Variants of a minibinder against a Streptomyces anti-sigma factor antagonist

Target, the anti-sigma factor antagonist: MHAPPVVDETALHVTTDVPSPDGRVCVTVRGELDISTAPALERALRTAVGRAAGRVDLDLEGAAFCDCSGLNALLTARRRARERGGTLTIRSAGPAVRHLLTATGTWPLFTPGEPALNHDEQELRNEVVQLRRAMQTRPAIDQARGILMATFAVSPEDAWNVLVRVSQNTNTKLHVLADELIGTAQDGRLPEGFRQQVTAILATLPATTSPPPPPEDEAGR

Starting binder, 94 residues: MKEIIKEILKIIEENPDVKTAAKKLIYLFREVMANSDDFDELYVANIVLTGFIYKAGGDKFKDPTDRMIKKLKAVANTKDLKELYKLFKKRLLQ

Here is the predicted structure of the unmutated complex.
């Protein structure tokens, strides 16, 4: 008896069937769906979605494990299928994959006739978004970082560190501070007390900026 | 990394119900994916979230839950990550 080639149990194997008579393509996935394999999975699904105009079925029964990077690859592929006017569905999945998708509330997204999210799930999502916005994820926080980068010639990382430290020093939530900065910058001027705080904070950070030489010799201070 | 660990710790400490903590961690992970280019941050967030998700499914997912505990231990090489590992292990072994 020949010893067949041994497949590494952490390896990802993706095969794509010929289209069925109705034009749908079945993609079969074996192995583990994790952060190391998610890029290959996403590329294979992107190709299948493109070839089938978004009409893709997934057979995930051979996917022995899935983490949230694997889930993100599936969600990305679904979004792309819908952009093409099609659907990406899961025909089959083992218990670990089904549990991950069910627990995250994403399993219905991969079934025909996608149901709407319930109101309790929407409220929980809004709580997490608000917590994240206090840290760095709101457009207002991104816009406030841009204001600091332009005004003080600092990196995006230093602008973030400044926002966090000012928020901590003033006991002001980050998104509130960001909204205030946007409002005062639209008036054309940041408050002098805030400018002094930023300068003091930047003096405590590692020297990561390389500003042009001081202008007093060239610009006539 | 310190900011992500603080957010994870806050969610875990404020949410004794494992299913609620897991749902909040999935939204945090999506925000980290959108805004972070640090592979180590993504890897840690992914381990913690996945562990809570499998724990929320009960004892039939003990093997993948234990797998996530081992994965976090293997990368817990700083004071902040060791603190996270200790809390994570405690919550997942209950």
């Amino acid at each position: 008896m020949h010893a067949p080639p041994v497949v590494d149990e952490t390896a990802l194997h993706v095969t794509t069937d010929v289209p069925s008579p109705d034009g749908r393509v079945c993609v079969t996935v074996r192995g583990e769906l994790d952060i190391s394999t998610a890029p290959a999975l996403e590329r294979a699904l992107r190709t299948a979605v493109g070839r089938a105009a978004g009409r893709v079925d997934l057979d995930l029964e051979g996917a022995a494990f899935c983490d949230c990077s694997g889930l993100n690859a599936l969600l990305t592929a679904r979004r792309r299928a819908r952009e093409r006017g099609g659907t990406l569905t899961i025909r089959s999945a083992g218990p670990a994959v089904r549990h991950l998708l069910t627990a995250t509330g994403t399993w219905p997204l991969f079934t025909p006739g996608e149901p709407a999210l319930n109101h309790d799930e929407q409220e929980l999502r809004n709580e997490v978004v608000q917590l994240r916005r206090a840290m760095q994820t709101r457009p207002a926080i991104d816009q406030a970082r841009g204001i600091l980068m332009a005004t003080f010639a600092v990196s995006p990382e230093d602008a973030w560190n400044v926002l966090v430290r000012v928020s901590q020093n003033t006991n002001t939530k980050l998104h509130v501070l960001a909204d205030e900065l946007i409002g005062t910058a639209q008036d054309g001027r940041l408050p002098e007390g805030f400018r002094q705080q930023v300068t003091a904070i930047l003096a405590t950070l590692p020297a990561t900026t390389s500003p042009p030489p001081p202008p007093e010799d060239e610009a006539g201070r | 990394m310190k900011e992500i660990i603080k957010e994870i710790l806050k969610i875990i400490e404020e949410n004794p119900d494992v299913k609620t903590a897991a749902k909040k961690l999935i939204y945090l992970f999506r925000e980290v994916m959108a805004n972070s280019d640090d592979f180590d941050e993504l890897y840690v967030a992914n381990i913690v979230l996945t562990g809570f998700i499998y724990k929320a499914g009960g004892d039939k997912f003990k093997d993948p839950t234990d797998r996530m505990i081992k994965k976090l231990k293997a990368v817990a090489n700083t004071k902040d990550l060791k603190e996270l590992y200790k809390l994570f292990k405690k919550r997942l072994l209950q």

The site centres on the target's F65 to C68 stretch, where a loop runs into a helix, and on the helical residues P95, A96, H99 and L100. Binder helix 3 lies across it with N46, L49, T50, I53 and Y54, while the following loop and helix 4 add F61, R67 and M68. All structures and outcomes here come from computation, not experiment. Each mutant is made from the incumbent, the best design so far, and compared with it.

Predicted affinity following M68V turns out about the same. In helix 4, the shorter valine rests against target F65 as methionine does, so either nonpolar side chain seems adequate. The pose shifts, adding a hydrogen bond from binder N46 to target S69 and a salt bridge from binder K71 to target E32, without net benefit. The start remains the incumbent.

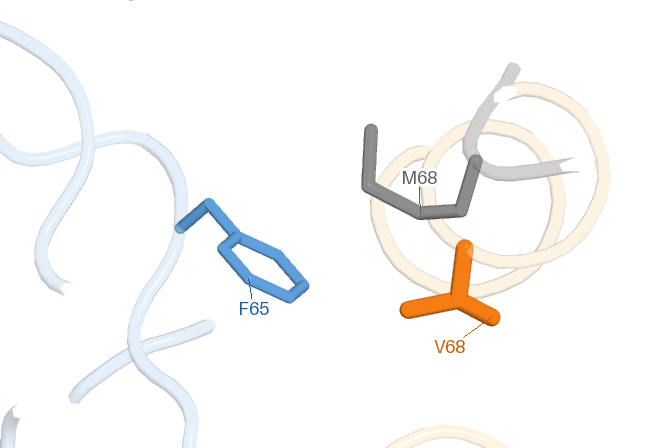
M68V beside target F65, with the old side chain gray, the new one orange and target residues blue. These views use one predicted model apiece and draw its polar contacts as dashes; a bond that most other predictions lack is treated as absent in the text.

The Y54F mutant is expected to bind about as strongly. This helix 3 tyrosine hydrogen-bonds to the backbone of target C66 and touches A96 and H99. Phenylalanine lacks the hydroxyl and, in a shifted pose, meets target H99 and L100, while binder R30 gains a hydrogen bond to target Q130. The hydroxyl looks dispensable, but the swap is not kept.

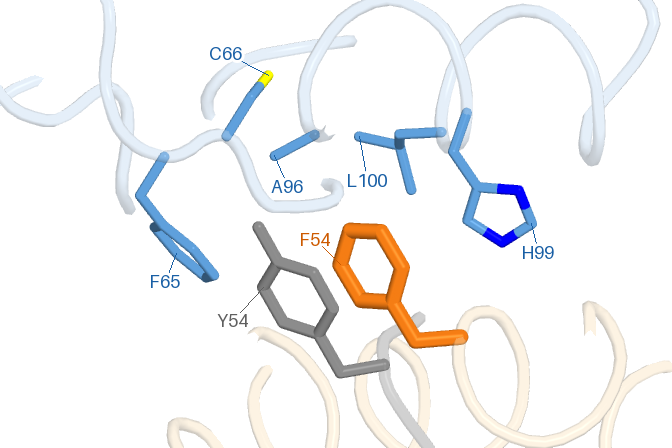
Y54F among target F65, C66, A96, H99 and L100.

The N46S+T50Y mutant is one to drop, with far weaker predicted binding. In the incumbent, both helix 3 residues lie against target D67; N46 hydrogen-bonds to it, and T50 to the backbone of target C68. The mutant cannot be placed reliably. Serine may be too short or tyrosine too bulky for this close polar fit, but the effects are not separable.

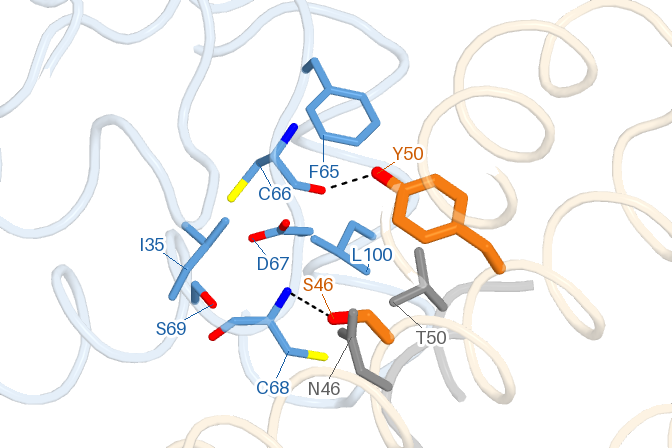
N46S+T50Y near target C66, D67, C68 and S69.

Once E7Y+I53E is in place, the binder is predicted to hold the target far more loosely. Binder E7, in helix 1, has no stable contact, whereas I53 leans on target L100 and hydrogen-bonds through its backbone to H99. No dependable complex emerges. A charge beside leucine is a plausible cause, though E7Y may contribute. Neither swap stays.

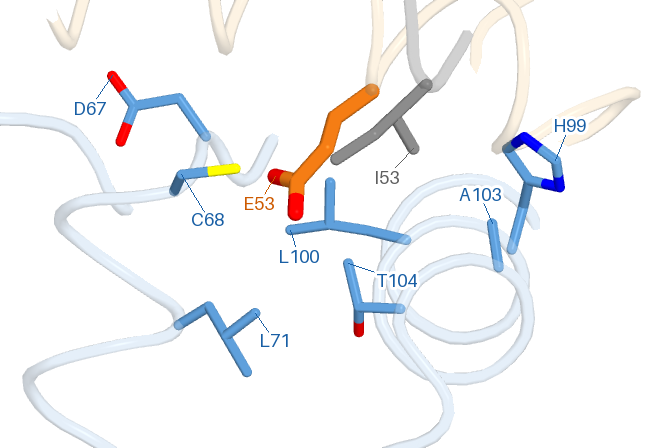
I53E laid onto the earlier pose, near target H99, L100, A103 and T104.

The binder receives N35I+I53H, and the computed outcome is a decline in binding. Binder N35, in helix 2, makes no lasting contact, and the mutant's placement is uncertain. Histidine's polar ring may be a poor substitute for isoleucine against target L100, although the pair leaves the cause open. The incumbent stands.

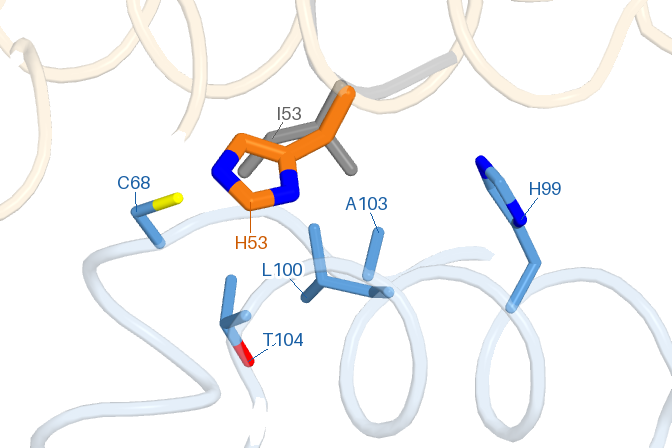
I53H laid onto the earlier pose, with target C68, H99, L100, A103 and T104.

When L49Y+I53P enters the incumbent, predicted binding declines sharply. The original side chains cover target C68 and L100 respectively; the mutant has no trustworthy pose. Proline could disrupt helix 3, and tyrosine could crowd target C68. Both are discarded.

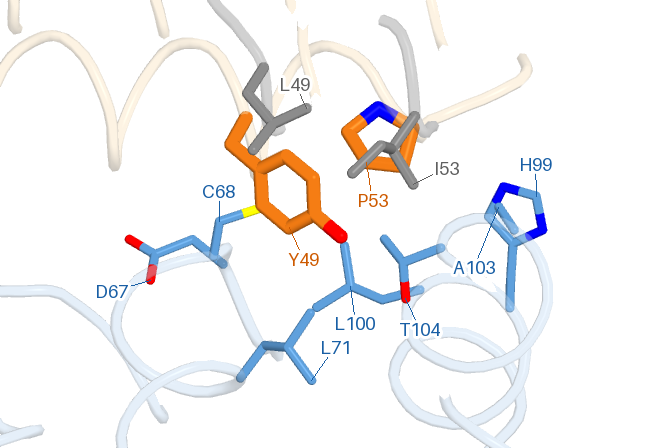
L49Y+I53P laid onto the earlier pose, near target D67, C68, H99 and L100.

Modelled affinity following I53W turns out far lower, again without a reliable pose, and the start is retained. This swap isolates position 53. Tryptophan is hydrophobic but much larger than isoleucine, suggesting that the space by target L100 selects for size and shape as well as nonpolar character.

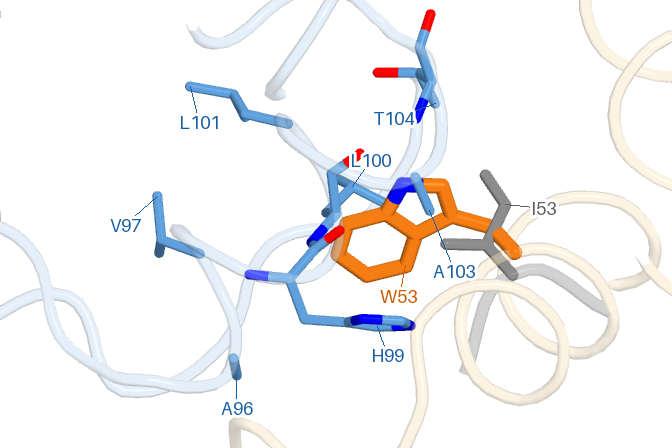
I53W laid onto the earlier pose, among target A96, H99, L100 and T104.

The I26F mutant is predicted to bind far more strongly. Isoleucine at this helix 2 position has no consistent partner, while phenylalanine reaches target L124 in a shifted pose. The longer aromatic side chain probably extends the hydrophobic interface beyond the original patch. This mutant becomes the incumbent.

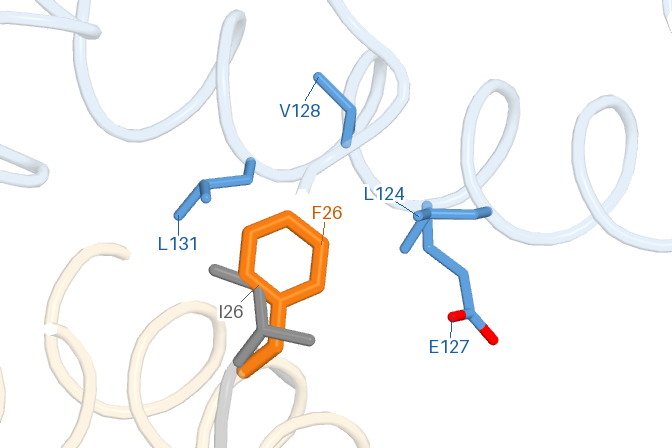
I26F with the old binder laid onto the new pose, beside target L124, E127, V128 and L131.

The L42K mutant is a keeper, predicted to bind better. Neither residue at this helix 3 position holds a target contact, so the effect appears indirect. As the pose shifts, binder K23 forms a salt bridge with target E121, binder E31 meets target R132 and binder I53 reaches target T104, while Y54 leaves target A96. The incumbent now carries I26F+L42K.

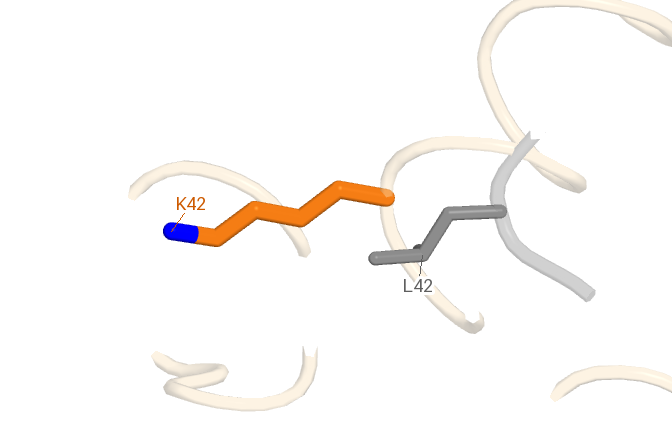
L42K, with no target residue close enough to be drawn.

With F61N in place, the modelled binder holds the target more loosely. The loop phenylalanine lies against target H99, a contact the small, polar asparagine does not maintain. The K23 salt bridge and the I53 backbone bond to target H99 also go, and new packing by binder K23, L28 and F29 apparently fails to compensate. F61 stays.

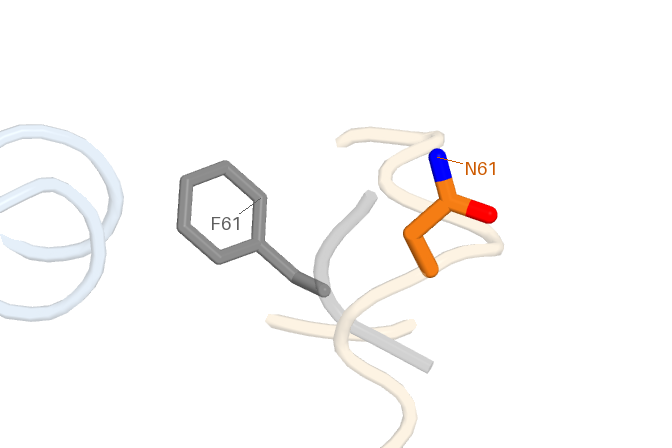
F61N with the old binder laid onto the new pose and no target residue near enough to draw.

The next swap is L49R, and the outcome for predicted binding is a steep decline. Arginine still touches target C68, as leucine does, but the binder takes a different pose. A long, charged side chain seems hard to accommodate where helix 3 approaches the target, even with acidic D67 nearby. The incumbent is unchanged.

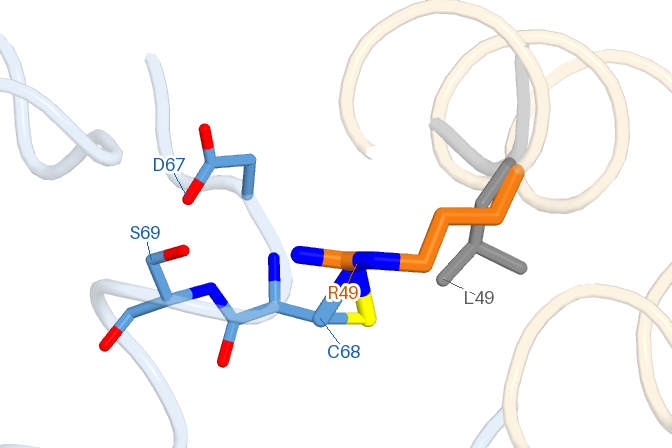
L49R with the old binder laid onto the new pose, by target D67, C68 and S69.

When F29Y is introduced, computed binding declines. In helix 2, F29 contacts target C68 and N72. Tyrosine keeps C68 and hydrogen-bonds to its backbone, but loses N72. Binder Y54 regains target A96, while the K23 salt bridge and the bond from binder N46 to target S69 disappear. The added hydroxyl may disturb more than it supplies, and it is not carried forward.

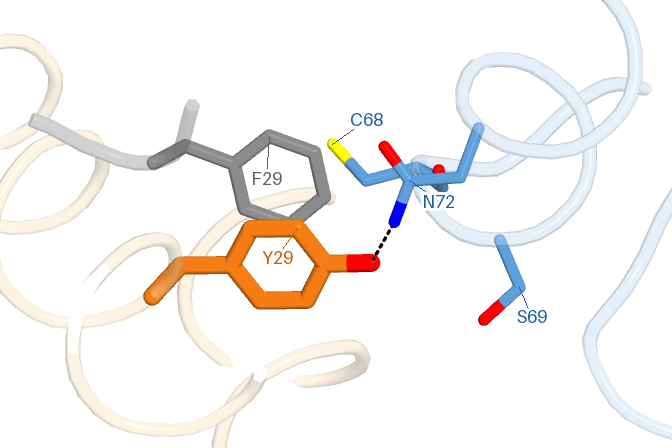
F29Y beside target C68, S69 and N72.

Expected affinity following F26N+V32E turns out lower. In the incumbent's current pose, F26 nestles among target L71, L75, T104 and T106; asparagine only grazes A103 and T104, in a different pose. Further along helix 2, V32E gives up a marginal contact with target R132 and forms no stable salt bridge. Loss of the ring is the likelier cause, though it is not isolated. Both swaps are dropped.

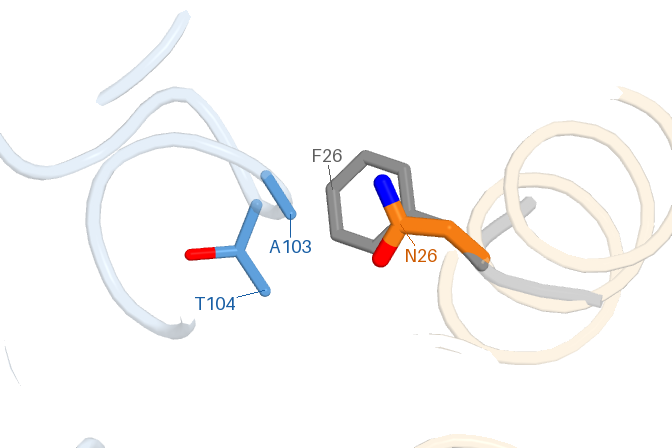
F26N with the old binder laid onto the new pose, near target A103 and T104.

The K23L+L49A mutant is expected to bind much more strongly. In helix 2, leucine gives up the salt bridge to target E121, keeps L124 and adds T104. In helix 3, alanine only brushes target C68. Binder L28, F29 and E31 gain contacts with target V128, S69 and V129 respectively. A nonpolar residue at 23 and less bulk at 49 may let helix 2 seat better, but neither swap can be credited alone. Both join the incumbent.

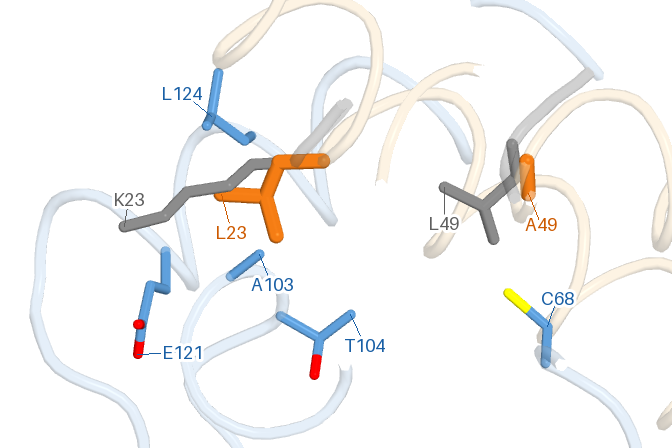
K23L+L49A with target C68, A103, T104, E121 and L124.

The Y27F+V75K mutant brings no clear gain or loss in predicted binding. The pose shifts, and the helix 2 ring moves from target L124, R125 and V128 to L131. In helix 4, lysine loses valine's contact with target M1. Binder E7 also parts from target R132, and binder K10 from target L131. The contacts do not explain why this costs so little. The incumbent stays.

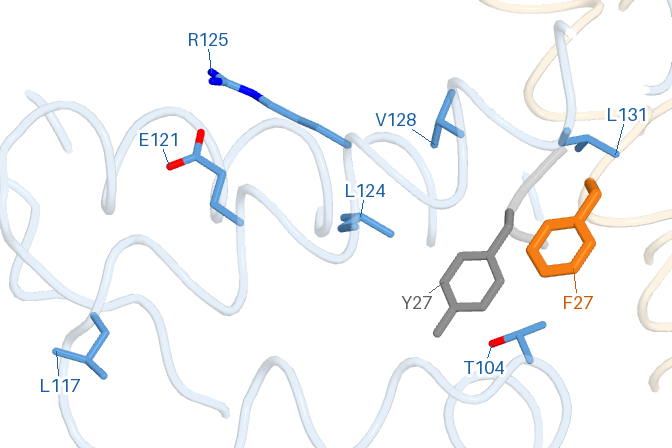
Y27F near target L124, R125, V128 and L131.

The best design overall, K23L+I26F+L42K+L49A, has a confidently modelled interface and is predicted to bind far better than the start: MKEIIKEILKIIEENPDVKTAALKLFYLFREVMANSDDFDEKYVANIVATGFIYKAGGDKFKDPTDRMIKKLKAVANTKDLKELYKLFKKRLLQ

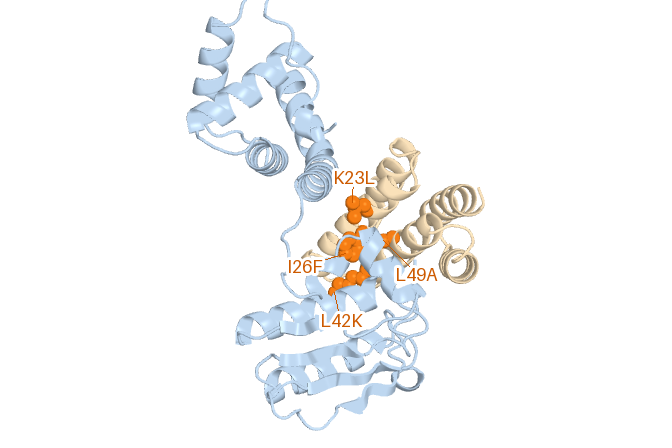
The final complex, target pale blue and binder pale orange, with the side chains of K23L+I26F+L42K+L49A as orange spheres.

The predictions favor a binder that engages this target with both helix 2 and helix 3. On helix 2, that means phenylalanine at 26 against target L71, T104 and T106, and phenylalanine rather than tyrosine at 29 against target C68, S69 and N72. Leucine at 23, facing target T104 and L124, is favored together with alanine at 49. On helix 3, the preferred design keeps compact polar N46 and T50 along target D67 to S69, isoleucine at 53 against target L100, an aromatic ring at 54 and lysine at the noncontacting position 42. The loop's F61 covers target P95 and H99.

The predictions argue against arginine at 49, tryptophan at 53 and asparagine at 61. With less certainty, since the evidence comes from paired swaps, they also disfavor polar residues or proline at 53, a small polar residue at 26, and serine at 46 combined with tyrosine at 50.